Engineer: The site is a mostly helical surface where aromatic and aliphatic side chains lie among charged ones, so a binder must cover greasy groups without stranding charges away from water. It belongs to a PucR family transcriptional regulator from Paenibacillus, and the binder is a nanobody.

The target, possibly a single domain, is: MRRLWQRFAQEDKSGELQQTLQAYYEENGEQRRIAERLAIHRNTLRYRLQRIHEATGKDPKHFRDLYTLMTARWLSALGDKENGSSV

The starting nanobody is: EVQLVESGGGLVQPGGSLRLSCAASGRTSSIFVIGWFRQAPGQEREFVALIIFVDGETDYSDSAKGRFTISRDNAKNTVYLQMNSLKPEDTGVYFCAARLYRPINKTYWGQGTQVTVSS

A model of the two together, with the target as the first chain:
Amino acid sequence: MRRLWQRFAQEDKSGELQQTLQAYYEENGEQRRIAERLAIHRNTLRYRLQRIHEATGKDPKHFRDLYTLMTARWLSALGDKENGSSV
Amino acid sequence: EVQLVESGGGLVQPGGSLRLSCAASGRTSSIFVIGWFRQAPGQEREFVALIIFVDGETDYSDSAKGRFTISRDNAKNTVYLQMNSLKPEDTGVYFCAARLYRPINKTYWGQGTQVTVSS
């Protein structure tokens, strides 16, 4: 799971997809609320969700995938200090 | 509001085995994941294994893969870590952690159980 999140974070250099995923999680998938919170059009939200799916193989619209992605983020945050020293 | 209690740690020789238990109580129906983490002196806490409650999907660190097995007993609200082929580098305090569907972004940690692998 850490490698999945690391690859995703590397592809999302602006942080827009990570911000979108966080909003999706916090708003319980309420797309209208998410678009309003992020100040984006719903078409932009659909595009970003598609990009998350393409980058991770996980679809945030499915709660199993959403919680898997949030678990991967959690593990990456805990382990980011160990990455650079691994041999 | 969950409480986690680890048990089963101890002293074991290299090549030996231990089985850790993580007993959960409280709002256990709201748990979506339980994981095992470990911390050696002077090092940061590192991921070992996890189990996703809705489908039983598991994941392992590279160091645990092939040697450790995480499993769950729903009847007892207990998650196990079977550790085989133990090495001195497996020494540390082992913690279980849970995340619930709600509240979001909160991690519940146990107090830990010591595992020492030494000849």

Analyst: Every structure and binding outcome here is computed, and none comes from a measurement. Numbering runs sequentially along each chain, with no antibody scheme. Each mutant is built on and compared with the baseline, the best design so far.

Engineer: Does combining Phe32Lys, Asp59Asn, Arg102Asn and Ile104Gln make the nanobody less effective at binding?

Analyst: Yes, it is predicted to be far less effective. In the baseline, Phe32 in CDR1 rests on target Tyr67, and Asp59 in CDR2 hydrogen-bonds to the backbone of target Met1. In CDR3, Arg102 hydrogen-bonds to target Asn28 and Ile104 lies against target Tyr25 and Glu26. The mutant has no reliable pose. Making hydrophobic contacts polar may be costly, but no single mutation can be blamed.

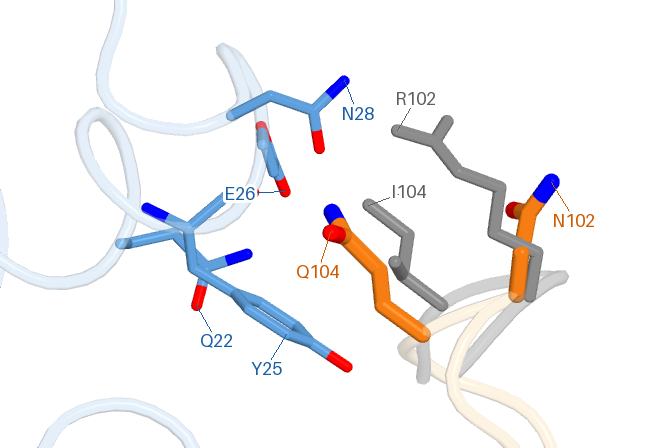
Ile104Gln and Arg102Asn are overlaid on the baseline pose, with old side chains gray, new ones orange, and target Gln22, Tyr25, Glu26 and Asn28 blue. These views use one predicted model apiece and draw its polar contacts as dashes; the discussion ignores those that don't recur across predictions.

Engineer: Tell me whether Asp59Arg alone gains or loses affinity.

Analyst: It loses predicted affinity. Aspartate both touches target Met1 and hydrogen-bonds to its backbone, whereas the arginine mutant cannot be placed with confidence. A long, positive side chain probably cannot stand in for a short hydrogen-bond acceptor.

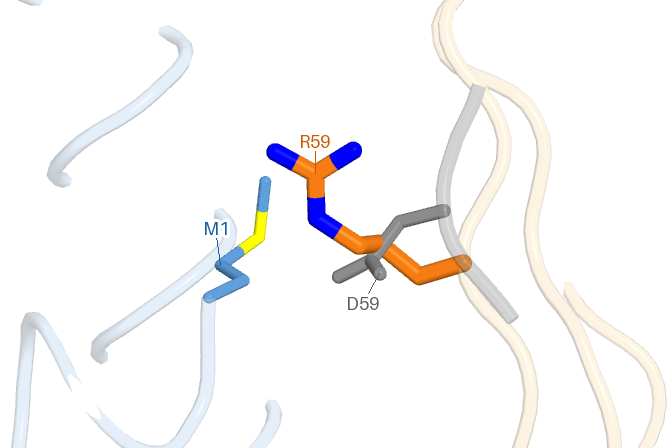
Asp59Arg is shown beside target Met1.

Engineer: Is the mutant with Phe32Arg, Ile52Leu, Ala97Arg and Ile104Leu worth pursuing?

Analyst: No, it is predicted to bind far worse. Ala97 in CDR3 sits against target Trp74, while Ile52 in CDR2 only grazes target Thr71. No dependable pose emerges after the changes. Arginines facing target Tyr67 and Trp74 may disrupt nonpolar packing, though the leucines could also contribute.

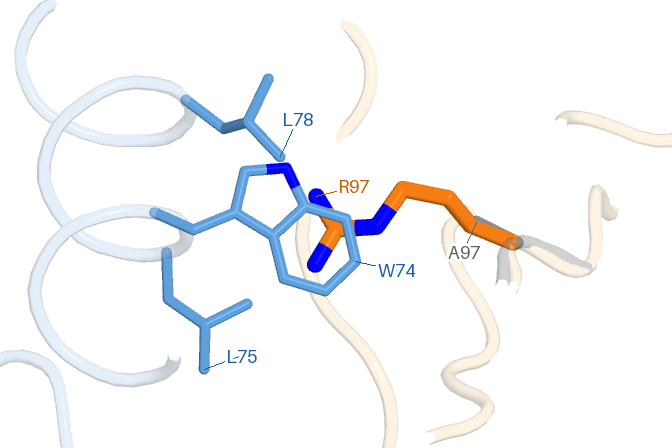
Ala97Arg is overlaid on the baseline pose near target Trp74, Leu75 and Leu78.

Engineer: What's the binding verdict on Tyr101Val?

Analyst: Favorable: stronger predicted binding, and Val101 enters the baseline. The CDR3 tyrosine lies against target Phe63 and Tyr67, whereas valine hydrogen-bonds through its own backbone to target Tyr25. Binder Val54 also gains contact with target Tyr67, and binder Arg102 with target Glu26. The smaller side chain may let the loops settle more closely, outweighing the lost aromatic contacts.

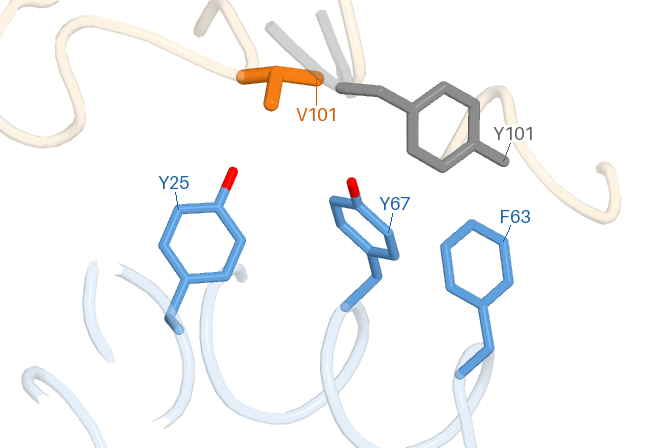
Tyr101Val is shown with target Tyr25, Phe63 and Tyr67.

Engineer: Are Phe32Glu, Glu57His, Val101Tyr and Asn105Tyr together likely to strengthen binding?

Analyst: No, they are expected to weaken it greatly. Glu57 in CDR2 touches target Met1 and hydrogen-bonds to Thr68, while Asn105 in CDR3 just brushes target Gln22 and Arg73. The mutant's placement is uncertain. Restoring Tyr101 undoes a helpful change, and a carboxylate may suit target Tyr67 poorly, but these effects cannot be separated.

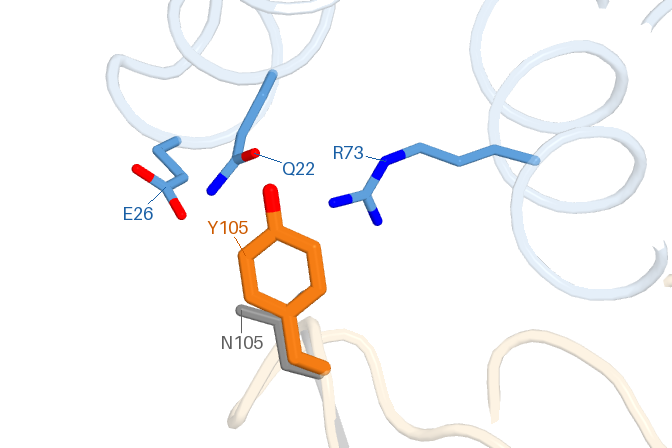
Asn105Tyr is overlaid on the baseline pose near target Gln22, Glu26 and Arg73.

Engineer: Do Phe32Tyr, Leu50Trp, Ile52Thr and Asp55Tyr render the binder less effective?

Analyst: Yes, far less effective in the prediction. In CDR2, Leu50 contacts target Met1, Thr71 and Leu75, Ile52 now meets target Tyr67 and Thr71, and Asp55 forms a salt bridge with target Arg64. The mutant has no trustworthy pose. Tryptophan may crowd this patch while threonine covers less of it, though neither is tested alone.

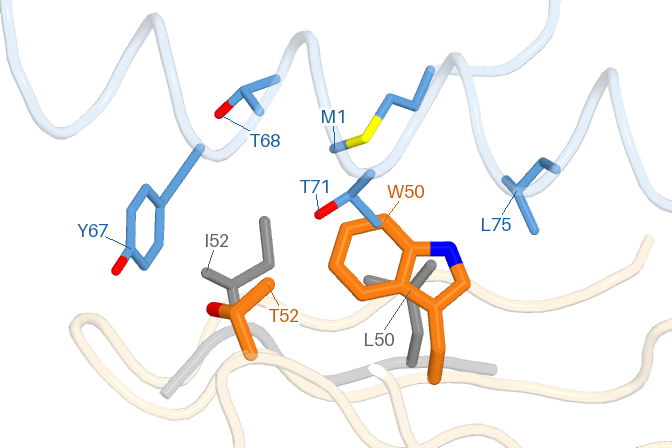
Leu50Trp and Ile52Thr are shown with target Met1, Tyr67, Thr68, Thr71 and Leu75.

Engineer: Does Val54Tyr gain or lose affinity?

Analyst: It loses modelled affinity. This CDR2 valine touches target Phe63 and Tyr67, and tyrosine keeps Phe63 but trades Tyr67 for Arg64. The binder also loses Asp55's salt bridge to target Arg64, Glu57's hydrogen bond to target Thr68 and Arg102's contact with target Glu26. The larger ring seems to unsettle its surroundings.

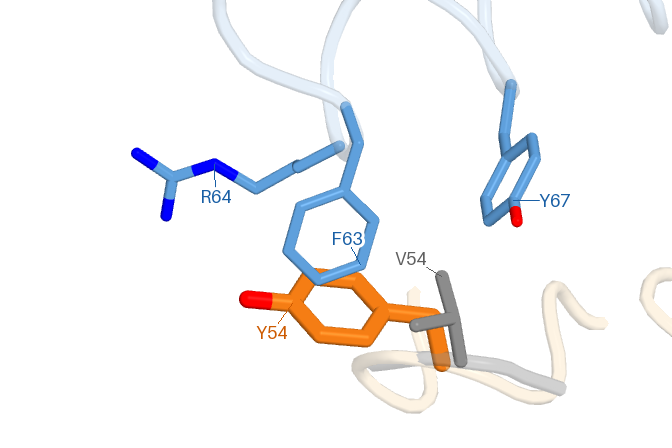
Val54Tyr is shown with target Phe63, Arg64 and Tyr67.

Engineer: Is Gly56Asp worth pursuing for binding?

Analyst: Yes, it is predicted to bind better, so Asp56 joins Val101 in the baseline. Neither residue at this CDR2 position keeps a consistent contact with the target. Binder Asp55 even loses its salt bridge to target Arg64, and binder Arg102 its packing against target Glu26. The contacts do not explain the gain.

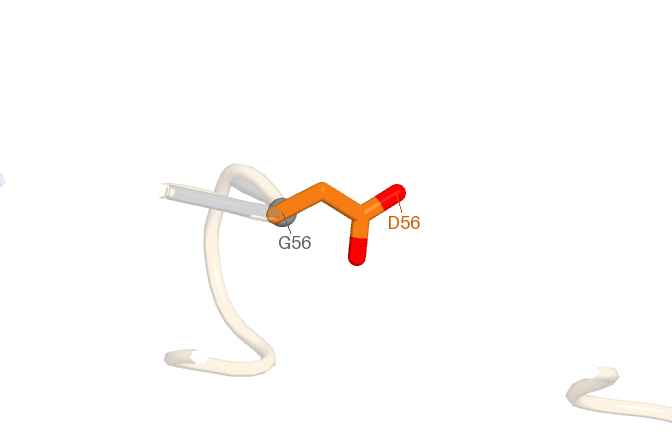
Gly56Asp is shown with no target residue close enough to draw.

Engineer: What's the verdict on Arg102Asp?

Analyst: Unfavorable: much weaker predicted binding. Arginine hydrogen-bonds to target Asn28 and the backbones of target Tyr25 and Glu26. Aspartate makes no lasting contact, and binder Leu50 parts from target Met1. The site appears to need a long hydrogen-bond donor, and a short carboxylate might also be repelled by target Glu26.

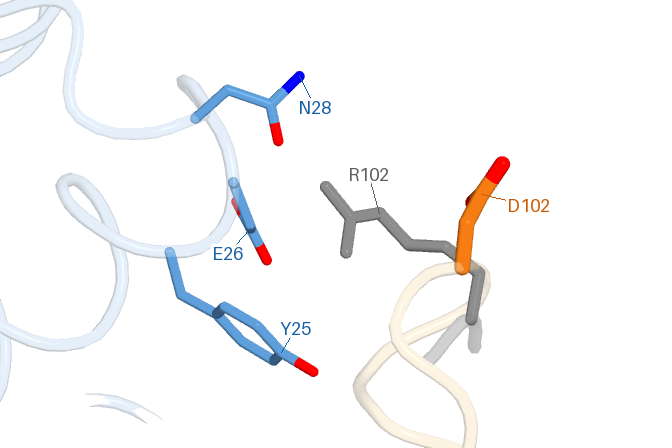
Arg102Asp is shown with target Tyr25, Glu26 and Asn28.

Engineer: Is Val101Ala likely to strengthen binding?

Analyst: No, the prediction is much weaker binding. Both residues make the backbone hydrogen bond to target Tyr25, but alanine lacks the contact that valine has with target Tyr67 in this baseline. Binder Arg102 also loses its bond to the backbone of target Glu26. Since valine beats both tyrosine and alanine, an intermediate size probably supports the loop best.

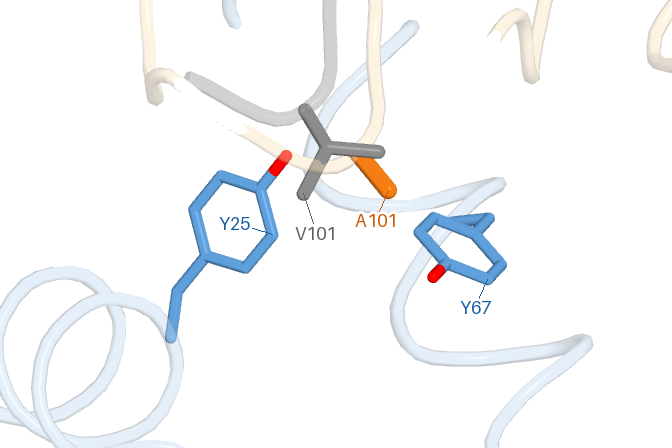
Val101Ala is shown with target Tyr25 and Tyr67.

Engineer: Do Phe32Tyr, Val33Ile, Asp55Leu and Ala97His make binding less effective?

Analyst: Yes, computed binding is far weaker. Position 32 still meets target Tyr67, and positions 33 and 97 still meet target Trp74. Ile33 in CDR1 adds target Thr71, while Leu55 keeps target Arg64 and adds Thr68. However, the nanobody shifts. Its Leu50 and Glu57 leave target Met1, Leu50 reaches target Trp74, and Asp59 gains target Leu75 as framework Phe37 loses it. Added bulk may force a poorer fit despite the new contacts, with no single cause isolated.

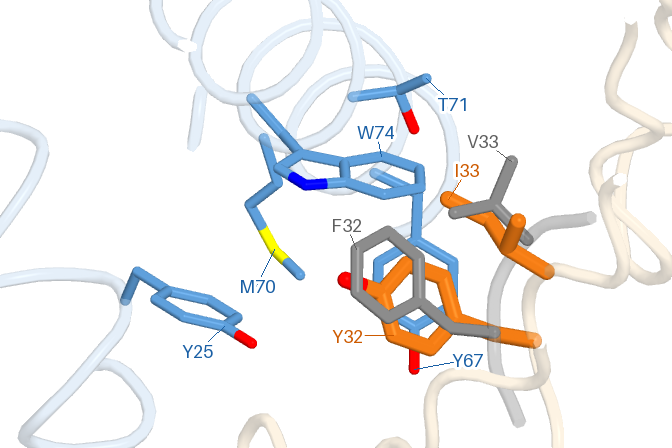
Phe32Tyr and Val33Ile are shown with target Tyr25, Tyr67, Met70, Thr71 and Trp74.

Engineer: Tell me whether Ala97Lys gains or loses affinity.

Analyst: It loses a great deal of predicted affinity. Alanine's methyl group fits against target Trp74, and with lysine no convincing pose remains. There is probably little room for a long, charged side chain. That also fits the losses in the combinations containing arginine or histidine here.

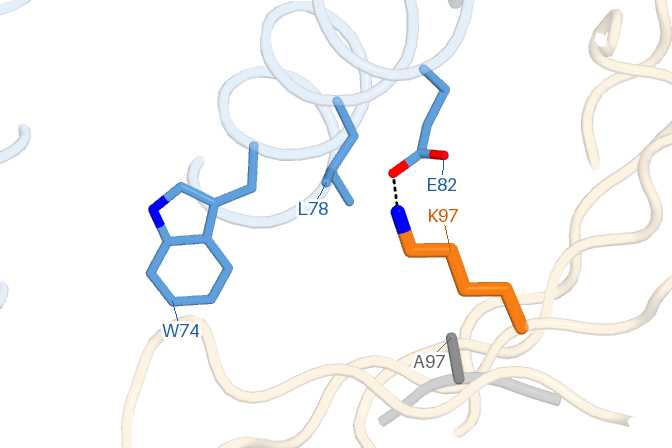
Ala97Lys is shown with target Trp74, Leu78 and Glu82.

Engineer: Is the combination of Val33Tyr, Asp55Asn, Leu100Trp and Thr107Ser worth pursuing?

Analyst: No, it is expected to bind far worse. Binder Val33 and Thr107 both touch target Trp74, and the CDR3 threonine also hydrogen-bonds to it. Asp55 lies against target Arg64, and Leu100 scarcely reaches target Tyr25. The mutant cannot be positioned reliably, so crowding by the new rings is only one possible cause.

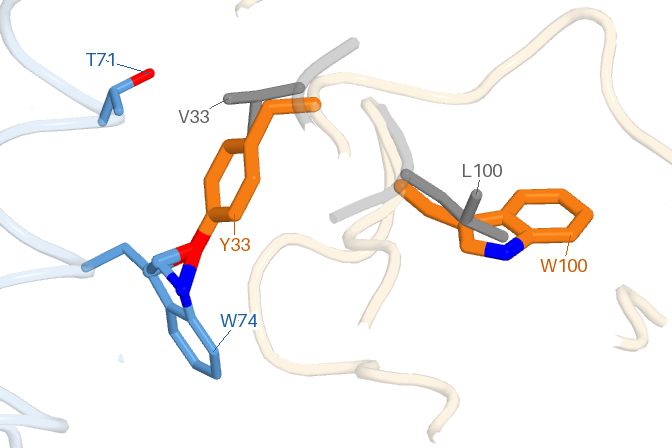
Val33Tyr and Leu100Trp are overlaid on the baseline pose near target Thr71 and Trp74.

Engineer: What's the binding verdict on Phe32Leu, Asp55Ile, Arg99Leu and Pro103Asn?

Analyst: Favorable: stronger modelled binding, and all four enter the baseline. Leu32 keeps the contact with target Tyr67. Where Asp55 touches only target Arg64, Ile55 covers Phe63, Arg64 and Tyr67, and its backbone hydrogen-bonds to Arg64. In CDR3, Leu99 stays against target Trp74 while removing a positive charge near target Arg73. Position 103 has no stable contact before or after.

Elsewhere, binder Val33 gains target Thr71, and the backbone of binder Ile104 hydrogen-bonds to target Arg73. Binder Glu57 exchanges target Met1 and Thr68 for a salt bridge with Arg64, while binder Leu50 loses target Leu75. Broader nonpolar coverage and less repulsion plausibly help, but the credit belongs to the set.

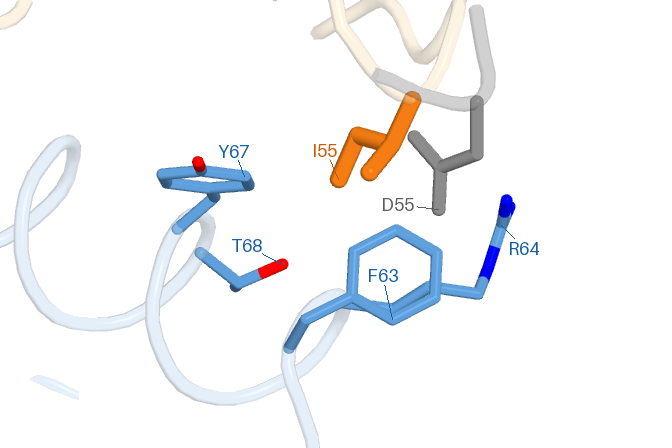
Asp55Ile is shown with target Phe63, Arg64, Tyr67 and Thr68.

Engineer: Is Thr107Met likely to strengthen binding?

Analyst: No, it is predicted to weaken it. Both side chains touch target Trp74 and Leu78, but methionine gives up the hydrogen bond to Trp74, and binder Ile52 loses contact with target Met1. A longer, greasier side chain apparently cannot make up for that bond.

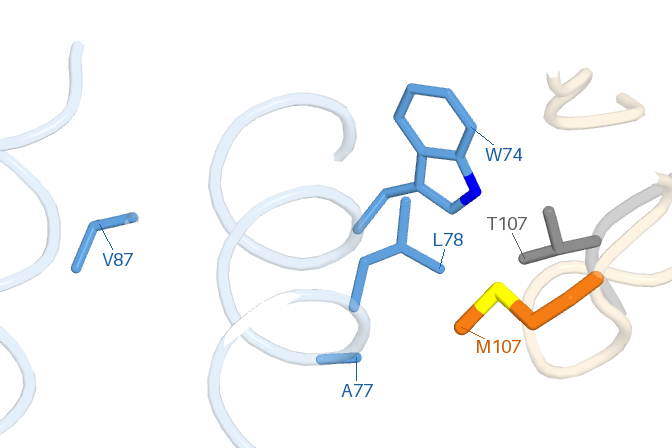
Thr107Met is shown with target Trp74, Ala77, Leu78 and Val87.

Engineer: Do Val54Phe, Val101Phe, Lys106Phe and Thr107Leu render the binder less effective?

Analyst: Yes, predicted binding falls sharply. In the baseline, Val54 touches target Tyr67, Val101 and Thr107 hydrogen-bond to target Tyr25 and Trp74 respectively, and Lys106 has no regular partner. The mutant yields no credible pose. Rings at 54 and 101 and a missing hydroxyl at 107 echo earlier unfavorable choices, though their shares here are unknown.

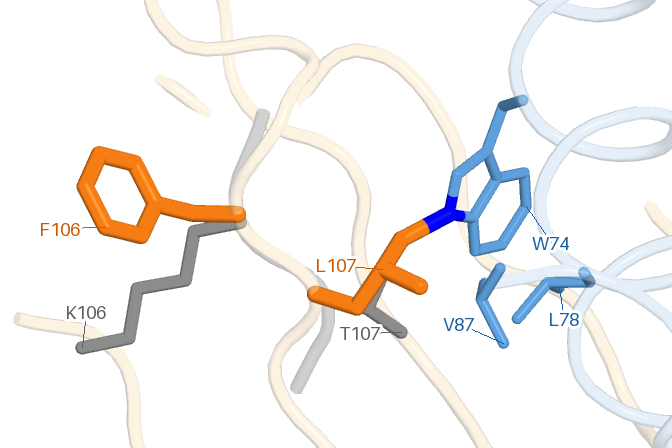
Thr107Leu and Lys106Phe are overlaid on the baseline pose near target Trp74, Leu78 and Val87.

Engineer: Which design is best overall?

Analyst: The one carrying Phe32Leu, Asp55Ile, Gly56Asp, Arg99Leu, Tyr101Val and Pro103Asn. It is predicted to bind far better than the start, with a confidently modelled interface.

Its sequence is: EVQLVESGGGLVQPGGSLRLSCAASGRTSSILVIGWFRQAPGQEREFVALIIFVIDETDYSDSAKGRFTISRDNAKNTVYLQMNSLKPEDTGVYFCAALLVRNINKTYWGQGTQVTVSS

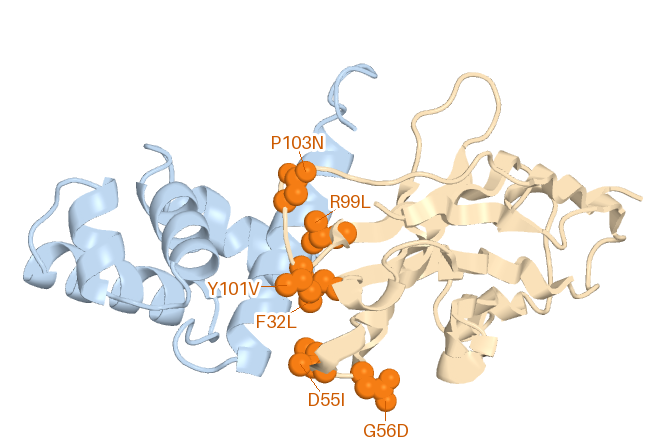
The whole final complex shows the target in pale blue and the binder in pale orange, with side chains that differ from the start as orange spheres.

Engineer: What does this target want from a binder?

Analyst: The predictions favor compact nonpolar side chains against the target's aromatic rings. Binder Leu32, Val54 and Ile55 cover target Tyr67, while Val33, Ala97 and Leu99 surround target Trp74. Binder Leu50 and Ile52 meet target Met1 and Thr71, and framework Phe37, Phe47 and Trp109 between them cover target Leu75 and Leu78. Binder Ile104 lies across target Gln22, Tyr25, Glu26 and Arg73.

They also favor specific polar partners: aspartate at 59 for the backbone of target Met1, threonine at 107 for target Trp74, and glutamate at 57 beside target Arg64. Arginine is preferred to aspartate at 102, although its hydrogen bonds are not among the final contacts, and the benefit of Asp56 is unexplained.

On these predictions, keep position 97 small and 101 valine-sized. Avoid a ring at 54, charge reversal at 59 or 102, and losing the hydroxyl at 107. Charge at 32 also looks unfavorable, though that evidence comes only from combined mutations.